Side-chain changes in an antibody Fv directed at a DUF4031 protein

The target was a DUF4031 domain-containing protein from Actinomycetes: MTVYVDNARIPARVGRHATTWSHLFADTQDELHAFAARLGLRRSWFQDPVKIGKPFKARPGSRAAENWHYDVTESKRAQAVRLGAVEVSWRDAVAIINARYQAGQGAESEMEKQA

The starting antibody Fv, numbered sequentially along each chain, was: VH: EVQLVESGGGLIQPGGSLRLSCVVSGFTFRLSHMSWIRQAPGKGLEWVSVIRLLGITSYADSVKGRFTISRDSSQNTLYLQMNSLRAEDTAVYYCARGRRSLNAWGQGTLVTVSS VL: DIQMTQSPSPLSASVGDRVTITCQASQDIGHFLNWYQQKPGKAPKLLIHDASRLQAGVPSRFSGSGSGTDFTFTISSLQPEDIATYYCQQHFSSPYTFGGGTKVEIK

Modelled complex:
């Protein structure tokens, strides 16, 4: 399986601690959830754009609906890399998700043949 | 249907360089993860390298810094550039397709590194 | 690196026998394990992916089970054409390591 972690490092606070968010994602949600469990992330921390909107929930089947991920602190990001997550730039992360979305629009069976 | 055809194997002296090619057809090459696997004579299979979407690569430690996986999507060709070859690199080299499994394989090309 | 330990090797059985091959991972790999068949002088062929999912066109006498660290590959009734070496491979994290192989021979 391939799990990716980007380098977004968006400034944030968790409780009273300053930290950064990067995004953990994968080729499929099942792979992401399996890896996230090994990383010690709670399933409830999963960011599903169809279920969690800001300001609106993504429409199922839209490009925005493909932005599902876990948020990871710098500490969890480093742990993810040690567990085998592939580091990518945030630009590469967008491009990977775009390619997955485009395959789903007309070449879904092609991706499944390659699984 | 799906075809993968390796070429470029041969006899080379230690310290030499060789470039393997794998020409593919019958699937969407640019959307595929592609791997090189090798098998020393009479031995088991060894994973060597993968190229993912956007040219994101990974390597076995035994070949890091010496081997480079790349592809030319316009030519439907996967490459393995092998530099600083050693006797222990002697193997049949296979190209294979897949993200979570290697679901299509070429016939292999033999590389012999010997004085 | 994740070590994959395969047993038995070699294995000798008669036509019609139930054949069982085991694969053990050095750490939890979930269900991300594949089984390959390699006949003499040929490239490997994927038989089973994700521990238990049979690849299209593969005969139903082949099966796989397990998760975590312990995996089993079974041929329910060995046929003469099943003479091959069988490999497990974890596909959880790179390097995507293979087991040492199990050569299956007919008595």

The site included the target's N-terminal M1 and T2, an acidic patch at D27, D30 and E31, helical surfaces around A34 and I96, and the C-terminal tail. All structures and outcomes were computed, with each predicted complex judged at its interface, and nothing was measured. Below, antibody residues are marked heavy or light, and unmarked residues are the target's.

The first candidate, heavy F27L/T28V/L54N, was predicted to bind far worse than the start, which remained the working design. No reliable pose emerged. Heavy F27 and heavy T28 in CDR-H1 had only grazed the tail, whereas heavy L54 in CDR-H2 had rested against D92, A95 and I96. A polar amide may have suited that largely hydrophobic patch poorly, although the changes could not be separated.

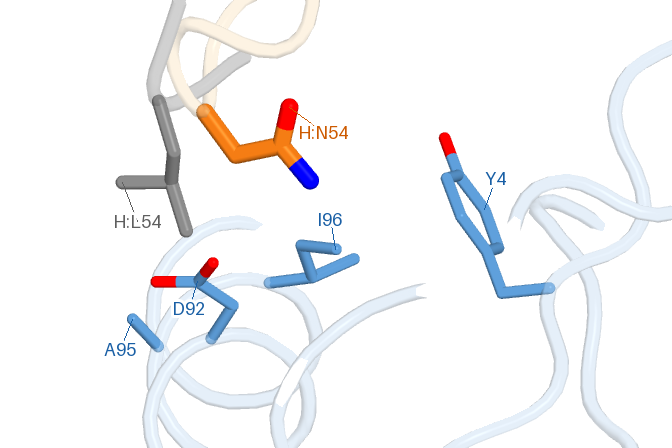
Heavy L54N is laid onto the earlier pose near target D92, A95 and I96, with the old side chain gray, the new one orange and the target's residues blue. Throughout, dashed lines are the polar contacts of just the one model drawn; the description keeps to bonds found in a majority of the models.

Light Y96L was a probable improvement and became the working design. The CDR-L3 tyrosine had hydrogen-bonded to the backbone of M1, while the leucine made no steady contact. Elsewhere, heavy R100 gained a hydrogen bond to T28 and light H31 one to D30, though some tail contacts lapsed. Removing the ring perhaps let neighboring loops settle against the acidic patch.

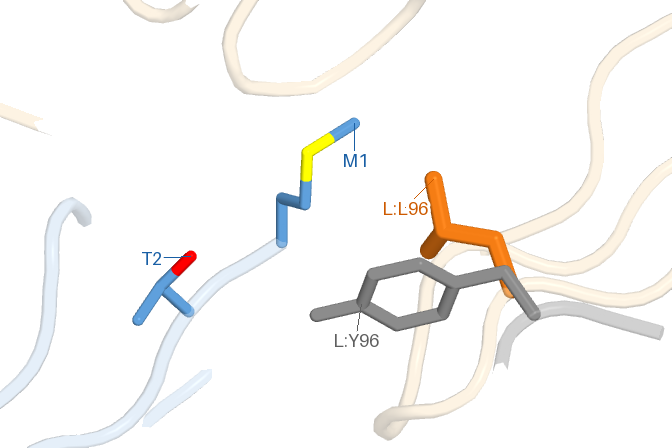
Light Y96L is shown beside target M1 and T2.

Once heavy L54V/light S93I was introduced, the modelled interaction was strengthened, and both changes were kept. The shorter valine retained A95 and I96 but left D92. The isoleucine, in CDR-L3, brushed F35 and G84 as well as the serine's neighbors. The pose shifted, bringing heavy I56 against V88 and D92 and heavy L31 against A103, while heavy R99 lost its salt bridge to D27. Broader nonpolar contact plausibly outweighed that loss.

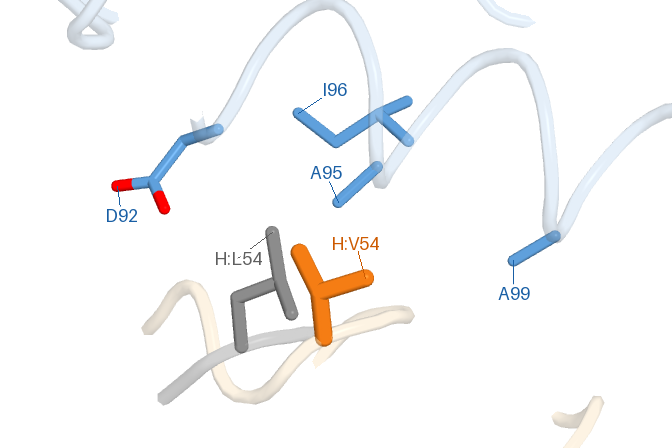
Heavy L54V is shown with target D92, A95, I96 and A99.

The variant with heavy G55D and light H31K/Q55R was expected to bind better, and it became the working design. In CDR-L1, the histidine's hydrogen bond to D30 became a lysine salt bridge. Neither position 55 touched the target steadily, before or after. Lysine, more reliably charged than histidine, was a natural partner for the aspartate, but its contribution was not isolated.

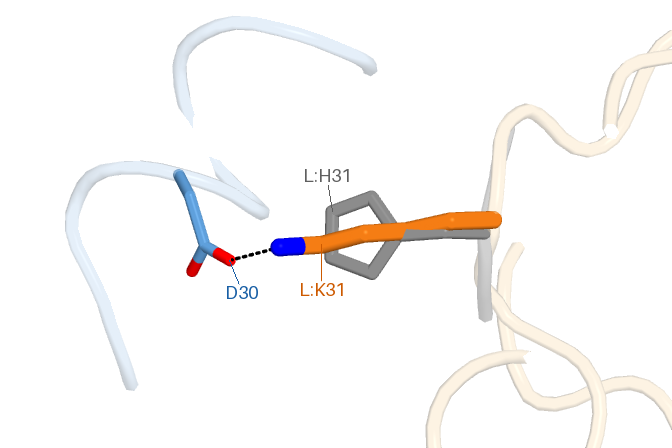
Light H31K is shown with target D30.

Heavy S32V/R99Y was a probable impairment and was set aside. Heavy S32 had merely skimmed E110, and the valine made no steady contact. In CDR-H3, heavy R99 had lain along Q114 and formed backbone hydrogen bonds with it and M1. The tyrosine engaged M1 and A115 instead. New bonds formed to D27, but heavy R52 lost its hydrogen bond to T2 and heavy L53 left the target's R100. The ring may have unsettled CDR-H2, besides removing a positive charge from an acidic neighborhood.

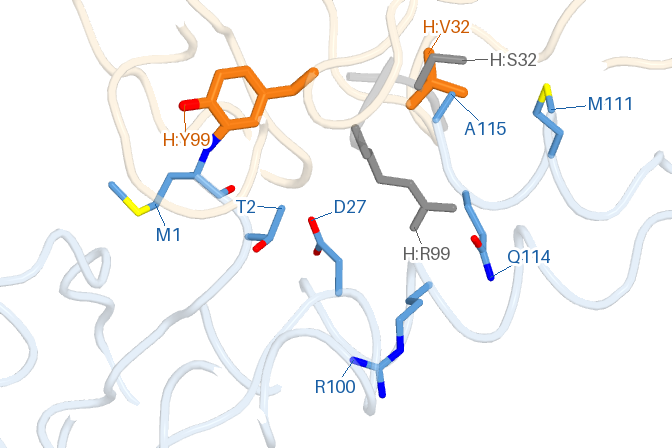
Heavy R99Y and S32V are shown with target residues including M1, D27, Q114 and A115.

With heavy R100N and light F32Y/F92G in place, the predicted interaction was undermined, and none was retained. Heavy R100 had formed salt bridges with D30 and E31, whereas asparagine offered only neutral hydrogen bonds to E31 and the M1 backbone. Light F32 had covered D30, E31 and A34, but the tyrosine lay against M1. Glycine surrendered the packing of light F92 against M1, A34, F35 and R38. New salt bridges from heavy R99 apparently could not make up for these losses.

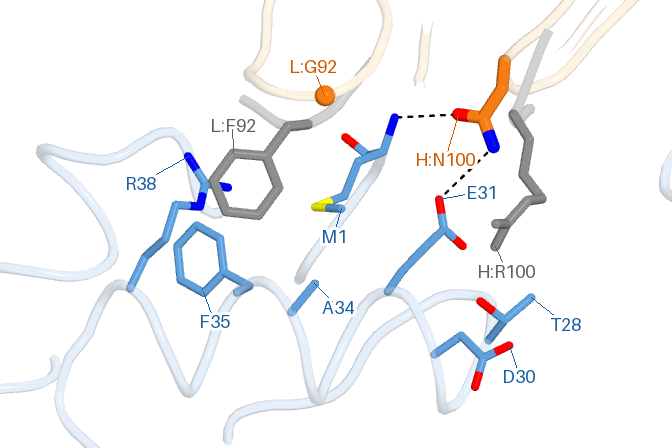
Heavy R100N and light F92G are shown with target residues including M1, D30, E31, F35 and R38.

The heavy V54L and light G30S/I93S variant was predicted to bind far worse and was dropped. It restored two starting residues. The leucine regained D92, yet heavy L31, R52 and L53 lost packing against the target's A103, Y4 and R100, respectively. Light S93 brushed only L83, and light S30 grazed A34, where glycine had made no steady contact. The longer leucine may have held its loop away from the helix, again suggesting that heavy V54 and light I93 made the better pair.

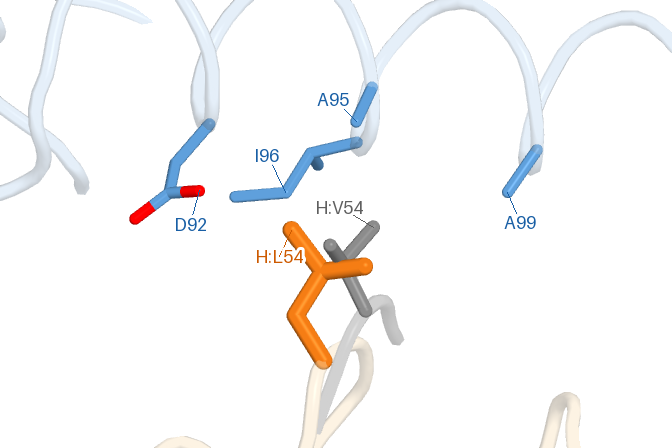
Heavy V54L is shown with target D92, A95, I96 and A99.

Heavy L53N with light D28N/F92L was a probable large impairment and was not kept. Heavy L53 had nestled against the target's A99 and R100, but asparagine scarcely reached A99. Light position 28 lost its backbone hydrogen bond to R38, along with a negative charge near that arginine. Light L92 kept only A34 from the phenylalanine's broad footprint. Thinner packing on both helices was a likely cause.

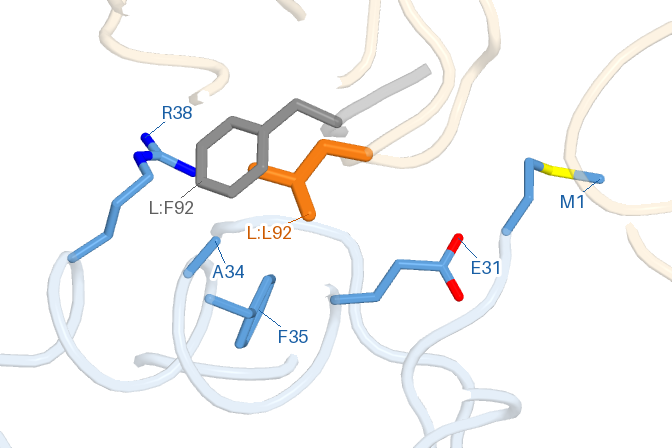
Light F92L is shown with target M1, E31, A34, F35 and R38.

Once heavy L53G/V54P/I56V was introduced, the computed interaction was severely undermined, so the working design stood. Proline and valine kept the same partners as their predecessors, but glycine gave up the leucine's packing against the target's A99 and R100. That lost surface may have mattered, and adjacent glycine and proline could also have altered the shape of CDR-H2.

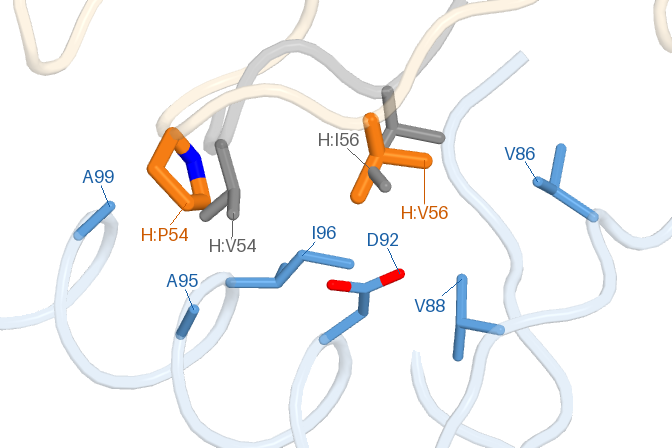
Heavy I56V and V54P are shown with target residues including V88, D92, A95 and I96.

The heavy L53D/S58W/R99F variant was expected to bind far worse and was discarded. It yielded no trustworthy pose, leaving only the old contacts to reason from. Aspartate put a charge where leucine had met A99, tryptophan added bulk where serine had just reached V86, and phenylalanine replaced the arginine lying along Q114. Any of these could have been disruptive.

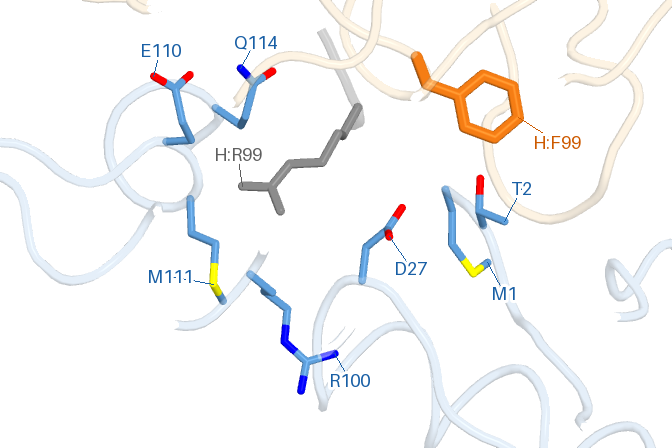
Heavy R99F is laid onto the earlier pose near target M1, D27, M111 and Q114.

Heavy L31K/R99L with light F92L was a probable large impairment and was likewise left behind. Again, the complex could not be placed with confidence. Heavy L31 had rested against Q102 and A103, a spot perhaps ill suited to a charged lysine. The other changes removed the arginine beside Q114 and the aromatic ring over F35, both also missing from earlier candidates that had fared poorly.

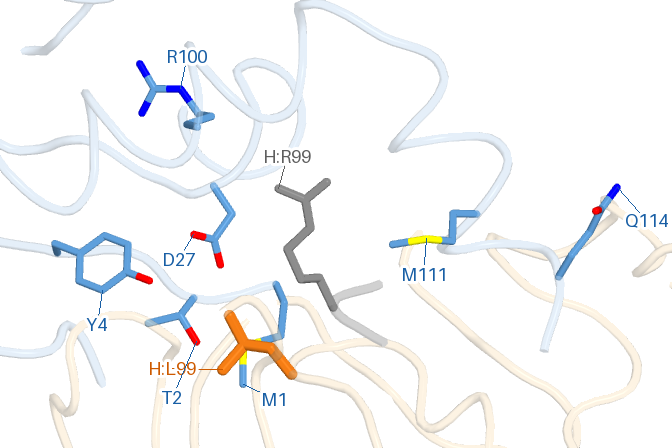
Heavy R99L is shown with target residues including M1, D27, M111 and Q114.

After heavy G98S and light F32N/S94P were introduced, the modelled interaction was weakened, and the candidate was set aside. Light N32 only brushed E31, where the ring had spanned D30, E31 and A34. Heavy S98 and light P94 each grazed M1, in place of faint contacts with Q114 and G84. The pose shifted, and heavy R100 lost its salt bridge to E31 as CDR-H3 gained tail contacts. The small amide was probably a poor substitute for a flat aromatic face.

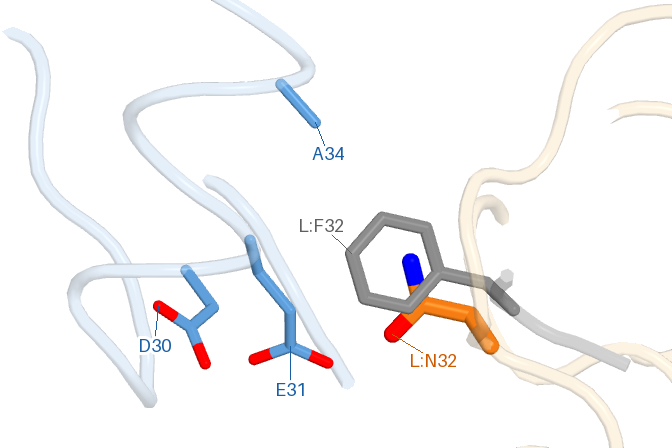
Light F32N is shown with target D30, E31 and A34.

The variant with heavy G98V and light G30S/S94T was predicted to bind better and became the working design. Heavy V98 and light T94 both pressed against M1, where their predecessors had only skimmed Q114 and G84. As the pose shifted, heavy H33 and V50 also closed around M1, and heavy H33 hydrogen-bonded to D27. Enclosing the methionine with small branched side chains plausibly outweighed the lost backbone bond between it and heavy R99. Light S30 just reached A34 and, having also appeared in a much poorer candidate, could not be credited.

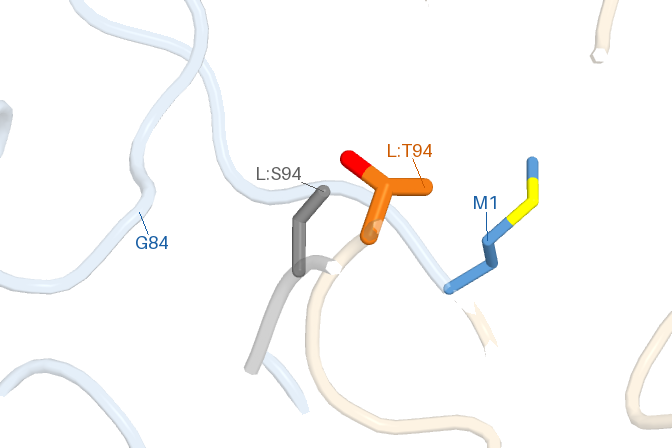
Light S94T is shown with target M1 and G84.

Heavy R97K/light T94R was a probable impairment and was not adopted. Heavy R97 had formed salt bridges with E108 and E112, while lysine hardly reached E108, suggesting that charge alone could not replace the longer, forked guanidinium side chain. Light R94 left M1 for V86 and the backbone of G84. Heavy H33 and V50 also lost M1, so the enclosure seemed to open.

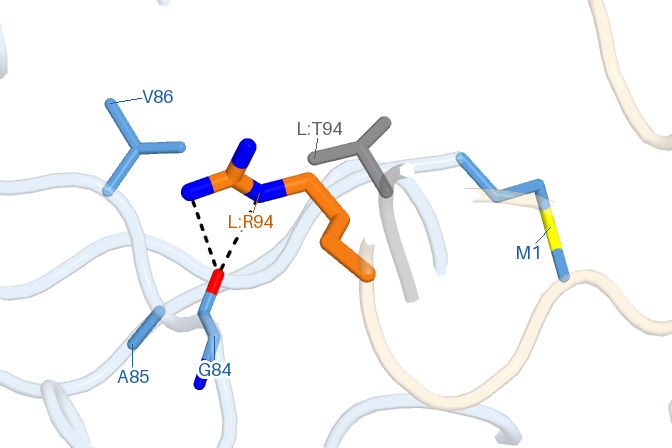
Light T94R is shown with target M1, G84, A85 and V86.

Once heavy F27L/V50L/R52A was introduced, the predicted interaction was greatly undermined, and the working design was retained. Alanine removed the arginine's hydrogen bond to T2 and its packing against T2 and Y4. Heavy L50, though larger than valine, only grazed M1 and T2, and heavy H33 lost M1 too. Heavy L27 gained contact with E112, but this apparently did not offset the looser hold on the N-terminus.

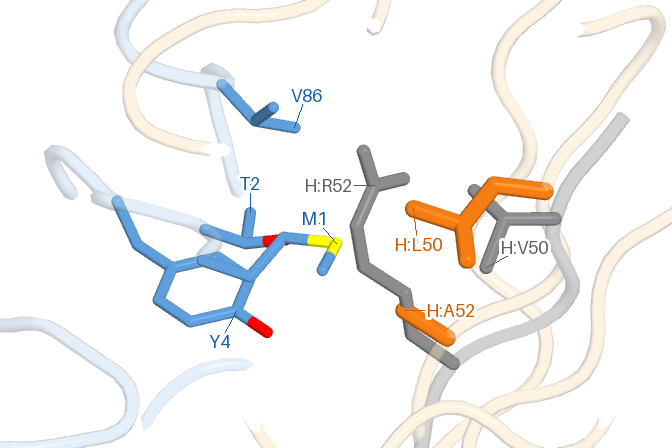
Heavy R52A and V50L are shown with target M1, T2, Y4 and V86.

The best design overall carried heavy L54V/G55D/G98V and light G30S/H31K/Q55R/S93I/S94T/Y96L. It had a confidently modelled interface and was predicted to bind far better than the start. In its pose, light L96 had joined the residues around M1, and light R55 formed a salt bridge with E112.

Its sequence was: VH: EVQLVESGGGLIQPGGSLRLSCVVSGFTFRLSHMSWIRQAPGKGLEWVSVIRLVDITSYADSVKGRFTISRDSSQNTLYLQMNSLRAEDTAVYYCARVRRSLNAWGQGTLVTVSS VL: DIQMTQSPSPLSASVGDRVTITCQASQDISKFLNWYQQKPGKAPKLLIHDASRLRAGVPSRFSGSGSGTDFTFTISSLQPEDIATYYCQQHFITPLTFGGGTKVEIK

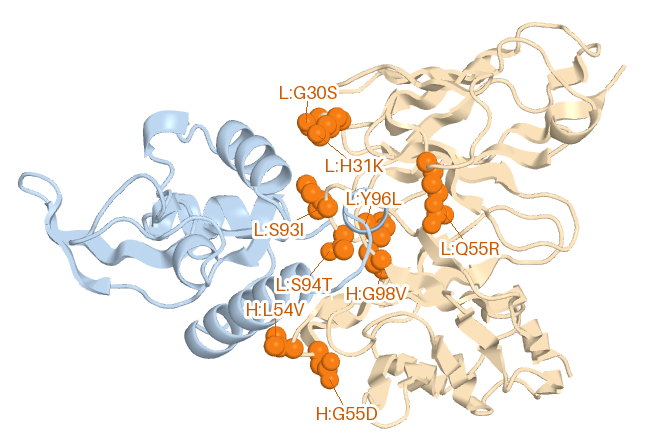
The final complex is shown with the target pale blue, the binder pale orange and the side chains that differ from the start as orange spheres.

For this target, the predictions favored a snug, largely nonpolar enclosure for M1, built from heavy H33, V50 and V98 and light H91, T94 and L96, with heavy R52 holding T2 and Y4 alongside. They favored positive side chains facing the acidic residues: light K31 and heavy R100 at D30, and heavy R97, heavy R99 and light R55 at E108 and E112. The helix around A34 was best served by aromatic light F32 and F92 with aliphatic light I93, and the surface from V88 to A103 by heavy L31, L53, V54 and I56, with a compact valine at heavy 54.

The predictions disfavored candidates that made heavy 53 polar or removed its side chain, shrank the two light-chain rings, replaced the interface arginines, or put longer side chains at heavy 50 and light 94. Only light Y96L was tested alone, so the other preferences were inferred from changes made together.